Researcher: The target is a DUF4352 domain-containing protein from Eubacteriales.

Target sequence: MLEKVGFELGEKKYVCISVRSTNGKPFDVTSAKYVLRNGEQEENLGTCEIMQKSDTETLLSALIQPMIKGGSYTLEFTYEIPPEILKHEVRIYVS

Starting nanobody, numbered sequentially along the chain: QVQLVESGGGLVQAGGSLRLSCAASGITTRLYSMAWYRQDPGKQRALVARIYGEGIMIYDDSVKGRFTISRDNAKNTVHLQMNSLKPEDTAVYYCNAYDDVTDEEYWGQGTQVTVSS

Backbone model:
């Protein structure tokens, strides 16, 4: 199932994702960034706030304000748990 | 018949904490999202926080860092941990759930949160 997060046009809200260890091993996220795209256009980008909740769970936060109603928005998180570089995409619908 | 039952509201002094809980009953499927809204007198309900099934959360700018939404997917239960409460957080808080299979939205009866200075 593809998760699609809803915004009303002009809303400015944090989108947060939870990164969790599936094998119980501790991990650290050493960097995280986000890009908000409407189709091919990068509307907004920045660094995520990184909040370690436990040895096995970390939250990544992006503050976004999509400005185009009904667009084909994606919010892409890119984060590092060395030596890996990982990505997660959230689809956004703006009404 | 789906019912959302809120609990955990009440009176608290500024700087204090409350934990709101909402349990959904009468549903056999996993809810797509669960959320907390607030309503001030004479105004429309406003989203405070929403949580989706795979660990995606939305927060209003005014509560980020103070409030934490969480859910227990197995029990269709959502919580709102409210820390560092301010008098302006005073409102009726409503639980909301959305079932994307039936395209139905559900609301609780609301719970009063009052923060005194």

Modeller: Every structure and binding effect here is computed rather than measured, however believable it seems.

Researcher: What does Y52K/G55S, in the nanobody's CDR2 loop, do?

Modeller: The predicted effect is strongly negative, with no reliable bound structure. In the parent, Tyr52 rests on target Val5 and hydrogen-bonds to the backbone of target Gly6, while Gly55 bonds backbone to backbone with target Ser18. Flexible, charged lysine probably replaces the ring poorly, though the mutations aren't separated.

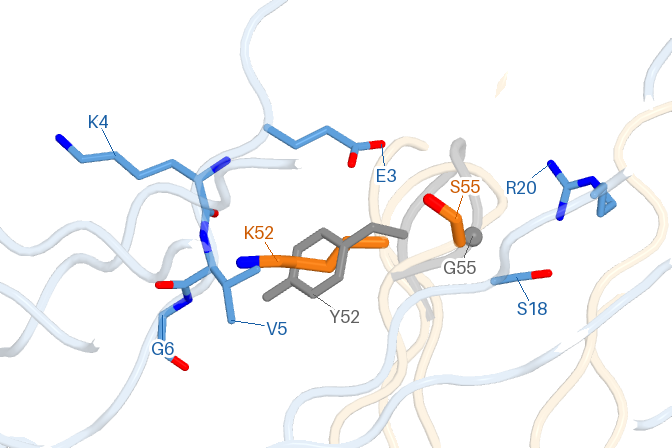
Y52K/G55S on the parent's pose near target Val5, Gly6 and Ser18, with old side chains gray, new ones orange and target residues blue. The close-ups each come from a single predicted structure, whose polar contacts are dashed; the discussion ignores those that don't recur across predictions.

Researcher: And G53T/G55R/I58R, all in CDR2?

Modeller: Its predicted effect is also strongly negative, and the binding mode becomes uncertain. The parent's Gly53 only grazes target Glu3, but Ile58 lies against target Val5, Lys13 and Val15. Arginine there would bring a positive charge beside a lysine and two hydrophobic side chains, one possible cause.

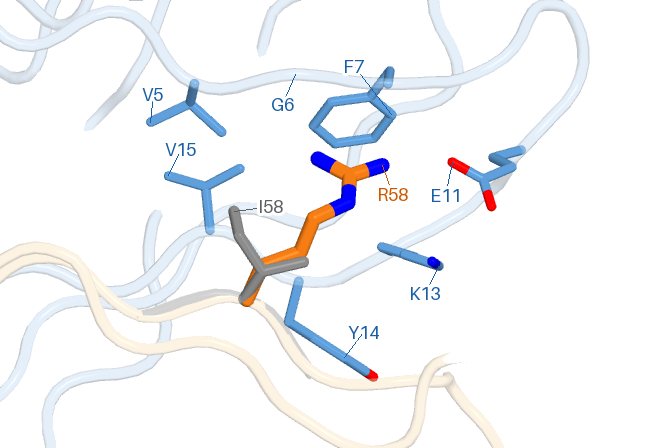
I58R on the parent's pose, near target Val5, Lys13 and Val15.

Researcher: What about Y59E/D100A, spanning CDR2 and CDR3?

Modeller: The pair has a large negative predicted effect, leaving no convincing complex. Binder Asp100 has no lasting target contact, whereas Tyr59 bonds backbone to backbone with target Tyr14 and leans on target Cys16. I suspect that glutamate covers the cysteine poorly.

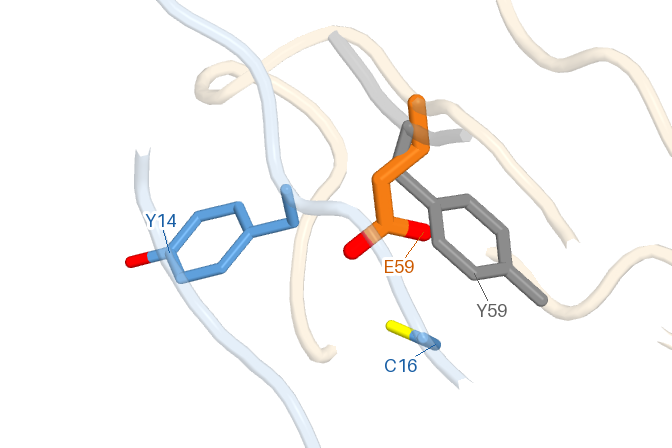
Y59E on the parent's pose, beside target Tyr14 and Cys16.

Researcher: How does Y32K/Y59A fare?

Modeller: The predicted effect is sharply negative, without a dependable pose. The parent's Tyr32, in CDR1, hydrogen-bonds to the backbone of target Lys4. Lysine may not reproduce that bond, and alanine at 59 offers little to set against target Cys16. Either could matter.

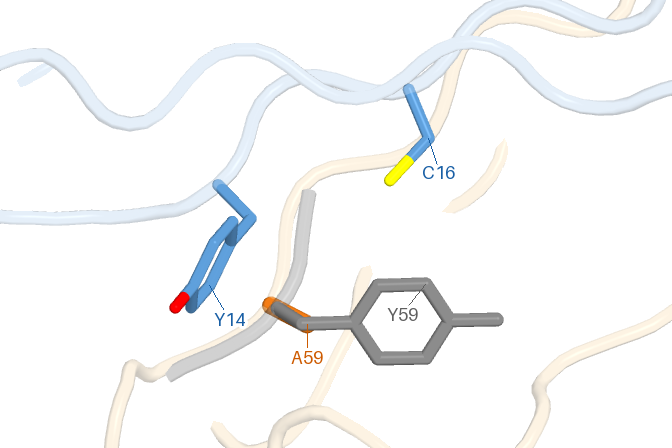
Y59A on the parent's pose, with target Tyr14 and Cys16.

Researcher: And Y59P alone?

Modeller: That is enough for a strongly negative predicted effect and an unresolved pose. The parent's Gly55, Met57 and Tyr59 pair their backbones with target Ser18, Cys16 and Tyr14, like neighbouring strands in a sheet. Proline lacks an amide hydrogen and restricts the backbone, so it probably disrupts this pairing as well as removing the ring.

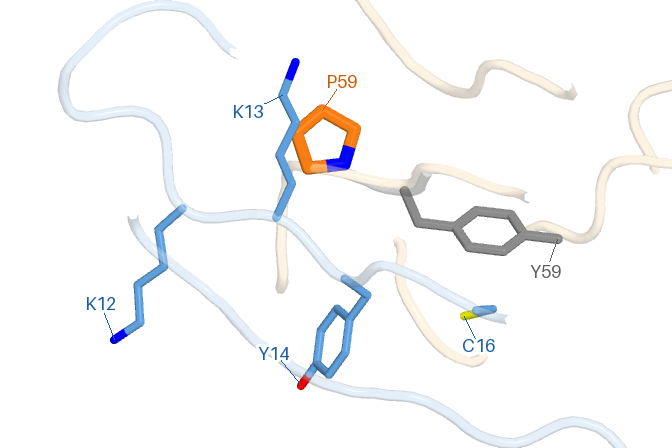
Y59P on the parent's pose, near target Lys13, Tyr14 and Cys16.

Researcher: What happens with Y52I?

Modeller: The predicted effect is heavily negative; the nanobody finds no clear placement. Isoleucine is hydrophobic enough for target Val5, but lacks tyrosine's flat ring and hydroxyl. Binder position 52 seems to need more than hydrophobicity, perhaps including the bond to target Gly6.

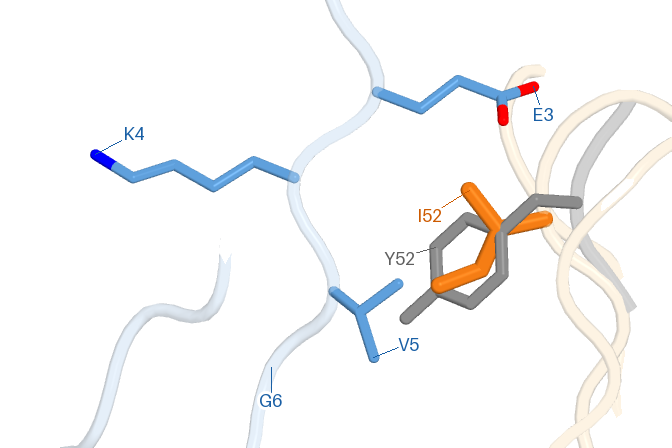
Y52I on the parent's pose, beside target Val5 and Gly6.

Researcher: What about three neighbours together, M57L/I58T/Y59F?

Modeller: Together their predicted effect is strongly negative, with no trustworthy pose. The parent's Met57 both bonds to and packs against target Cys16. Leucine adds a branch there, threonine shrinks position 58, and phenylalanine drops the hydroxyl at 59. All could keep their backbone bonds in principle, and I can't single out a cause.

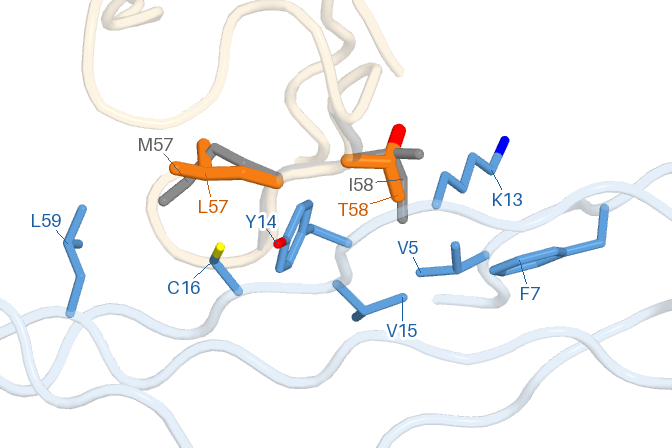
M57L/I58T, with target Val5, Lys13, Val15, Cys16 and Leu59.

Researcher: And Y52N/G55Q?

Modeller: A large negative effect is predicted, and no pose is secure. Asparagine can hydrogen-bond, but is probably too short and polar to replace binder Tyr52 against target Val5 and Gly6. Glutamine's share is unknown.

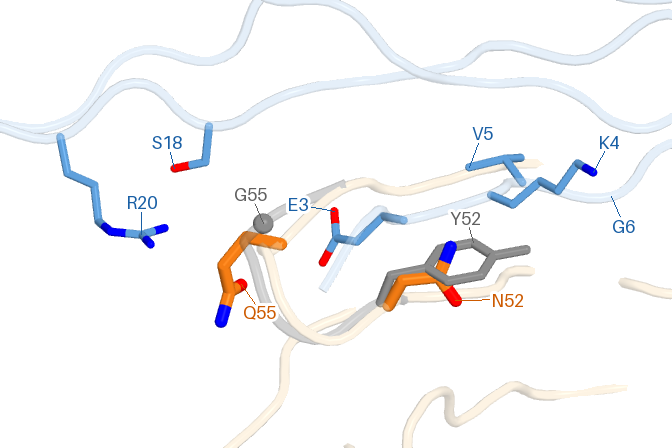
Y52N/G55Q on the parent's pose, near target Val5, Gly6 and Ser18.

Researcher: What does G55Y do by itself?

Modeller: The predicted effect is about neutral, so the parent stays. Binder Tyr55 keeps the backbone bond to target Ser18 and adds packing against Ser18 and Arg20. There is apparently room for a ring, but no clear reward.

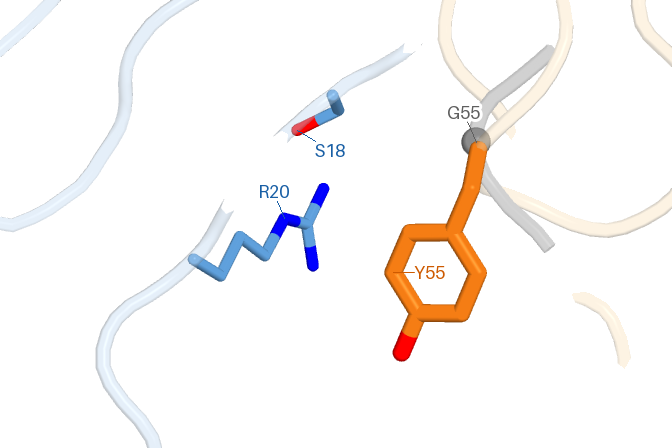
G55Y beside target Ser18 and Arg20.

Researcher: And G55I?

Modeller: It too is essentially neutral in the prediction and isn't kept. Binder Ile55 retains the backbone bond and packs against target Ser18. Binder Glu54 gains a salt bridge to target Arg20, while framework Leu47 loses touch with target Lys13, so the changes may cancel.

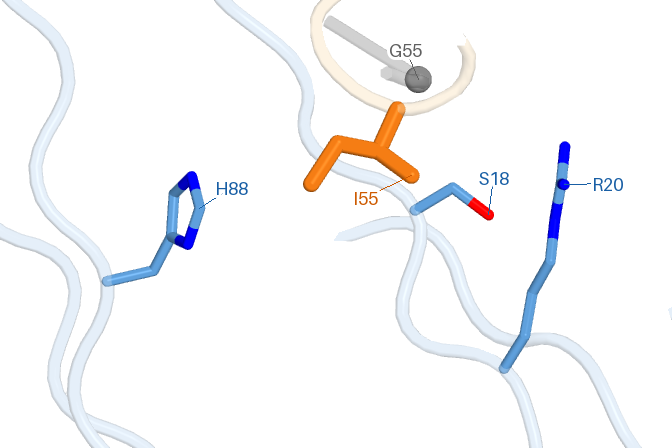
G55I with target Ser18, Arg20 and His88.

Researcher: How about Y32N/Y52H?

Modeller: Here the predicted effect is strongly negative, with no credible docking. Both replacements are shorter than tyrosine and may miss the target backbone at Lys4 and Gly6. Histidine keeps a ring at 52, though a smaller, more polar one; its own effect isn't isolated.

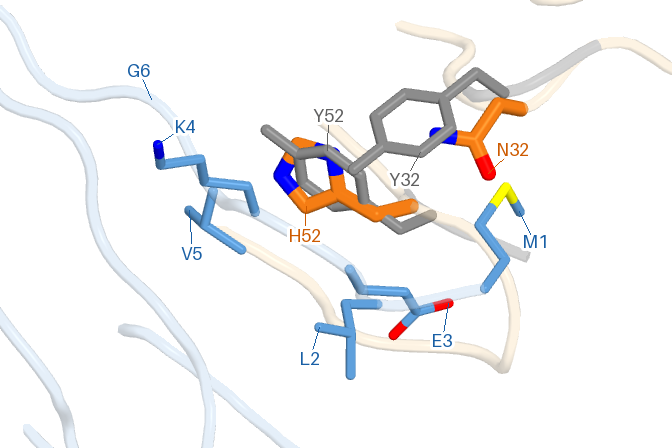
Y32N/Y52H on the parent's pose, near target Lys4, Val5 and Gly6.

Researcher: What comes of Y52G/I56L/Y59H?

Modeller: The predicted effect is steeply negative, and the complex is poorly defined. Glycine strips away the side chain that meets target Val5, leucine reshapes the one touching target Glu3 and Val90, and histidine alters the ring over target Cys16. Losing binder Tyr52 could be sufficient, judging from Y52I.

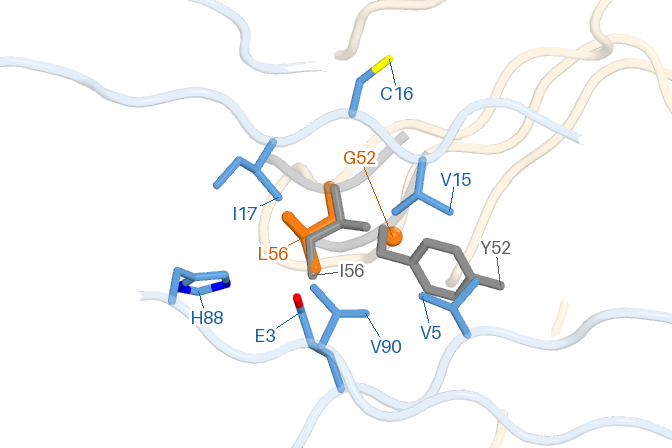
Y52G/I56L on the parent's pose, near target Glu3, Val5 and Val90.

Researcher: And E54R/G55V/Y59S?

Modeller: Strongly negative is the prediction, with no settled pose. The parent's Glu54 touches target Glu3 and bonds to it through backbone. Arginine might suit that acid but repel target Arg20. Since isoleucine is tolerated at 55, I suspect valine less than the charge reversal or the loss of Tyr59.

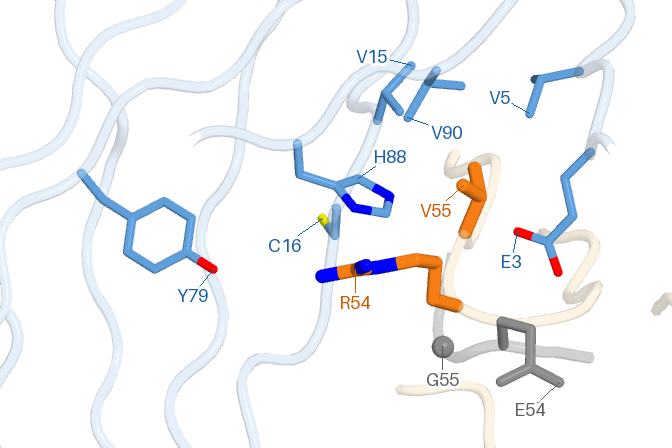
E54R/G55V on the parent's pose, with target Glu3, Cys16 and His88.

Researcher: What about I58P/D100E?

Modeller: They have a large negative predicted effect and yield no reliable complex. D100E is a mild change at a position without stable target contact. Proline at 58 is the likelier cause, since it sits between binder residues that pair with the target strand.

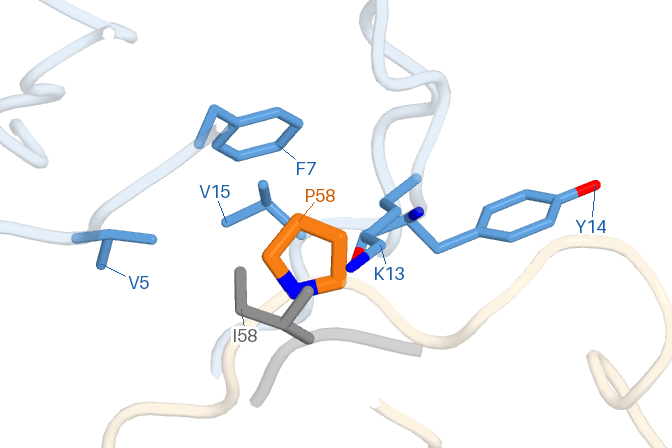
I58P on the parent's pose, near target Val5, Lys13 and Val15.

Researcher: How does G53N/I58T do?

Modeller: The predicted effect is strongly positive, and this design becomes the parent. Binder Asn53 only brushes target Glu3, as glycine did. Thr58 keeps the packing on target Lys13 and Val15 but gives up Val5, and Gly55 loses its bond to target Ser18. These contacts don't explain the gain, and neither mutation can take the credit alone. Threonine, which favors strands, is evidently acceptable here despite the result for M57L/I58T/Y59F.

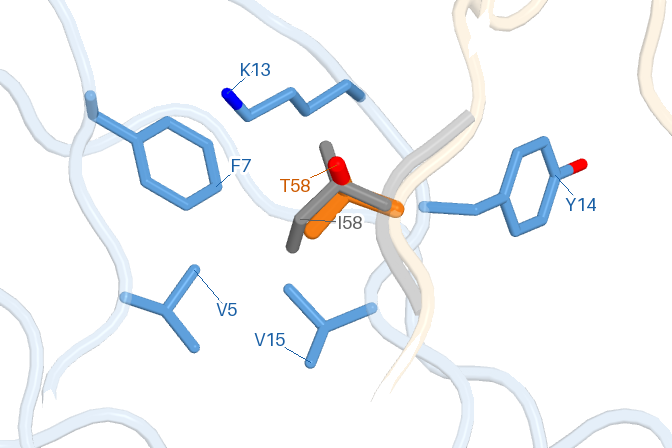
I58T with target Val5, Lys13 and Val15.

Researcher: And M57T on that parent?

Modeller: Its predicted effect is strongly negative, leaving the pose in doubt. The parent's Met57 bonds to the backbone of target Cys16 and packs against both Cys16 and target Leu59. Short, branched threonine probably can't span that surface.

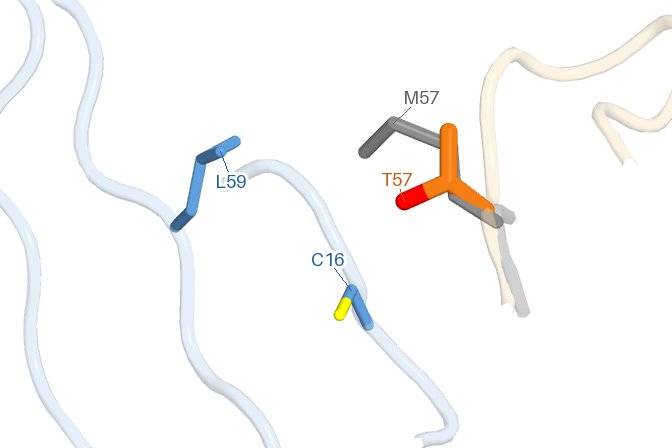
M57T on the parent's pose, beside target Cys16 and Leu59.

Researcher: What does G55S do alone?

Modeller: The predicted effect is positive, and the serine is carried forward. The parent's Gly55 merely skims target Cys16; Ser55 restores the backbone bond to target Ser18 and hydrogen-bonds to target Arg20. Binder Glu54 gains a backbone-mediated bond to Arg20 and escapes the like charge of target Glu3, although Ile56 leaves target Val90. The gain may come from better polar contacts along the loop. It also points to lysine as the problem in Y52K/G55S, though the parents differ.

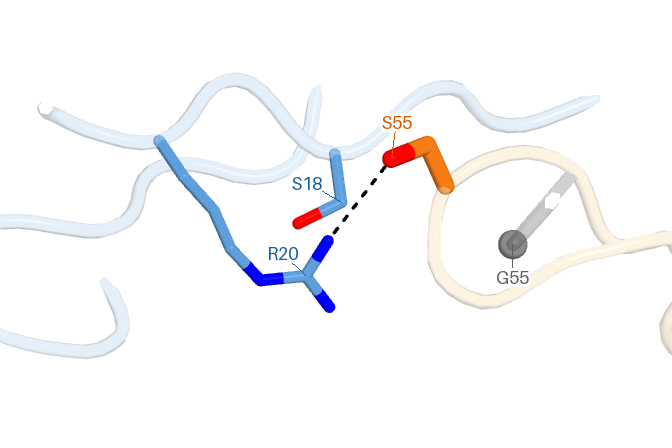
G55S beside target Ser18 and Arg20.

Researcher: And T29F/D99S/V101D, in CDR1 and CDR3?

Modeller: A positive effect is predicted, making this the new parent. Binder positions 29 and 99 have no persistent target contact before or after, and Asp101 just grazes target Met1. Tyr32 loses its bond to target Lys4, and Ser55 its bond to target Arg20. The contacts account for neither the improvement nor each mutation's share.

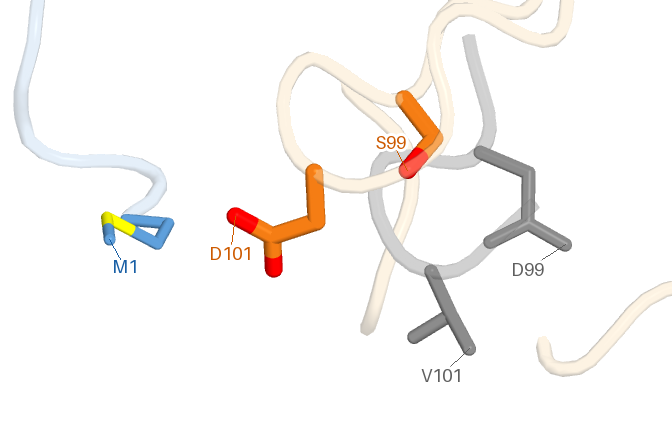
D99S/V101D near target Met1, with the old binder overlaid on the new pose.

Researcher: Which design is best overall?

Modeller: The one combining T29F/G53N/G55S/I58T/D99S/V101D. Its modelled interface is confident, and its predicted effect relative to the start is strongly positive.

Final sequence: QVQLVESGGGLVQAGGSLRLSCAASGITFRLYSMAWYRQDPGKQRALVARIYNESIMTYDDSVKGRFTISRDNAKNTVHLQMNSLKPEDTAVYYCNAYSDDTDEEYWGQGTQVTVSS

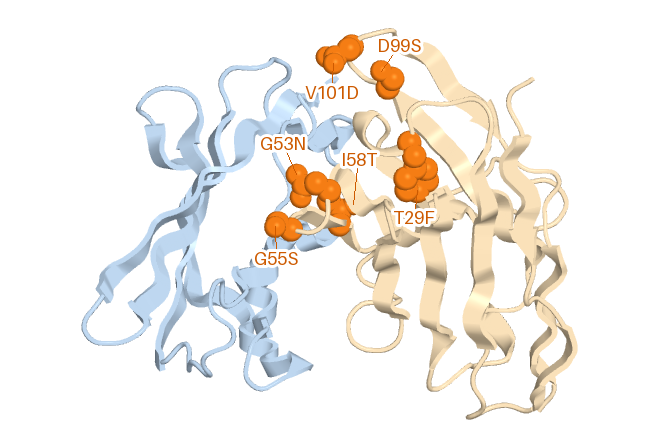
The whole final complex, with the target pale blue, the binder pale orange and side chains that differ from the start as orange spheres.

Researcher: What does this target want from a binder?

Modeller: The predictions favor a CDR2 that pairs with the target's strand, binder positions 55, 57 and 59 meeting target Ser18, Cys16 and Tyr14. They favor long, flexible methionine at 57 and tyrosine at 59, both against target Cys16, and tyrosine at 52 for target Val5 and Gly6. Position 55 tolerates bulk, but serine is the only replacement with a predicted gain on its own.

Threonine at 58, against target Lys13 and Val15, is favored together with asparagine at 53, which in the final model bonds to the backbone of target Leu2. In supporting roles, binder Glu54 bonds to target Arg20 and Ile56 rests on target Glu3. Framework Lys64 packs against target Tyr14 and Cys16, forms a salt bridge with target Glu49 and hydrogen-bonds to target Ser61.

The predictions argue against proline in the pairing strand, shortening Met57, and replacing Tyr52 or Tyr59, although much of that evidence comes from combined mutations.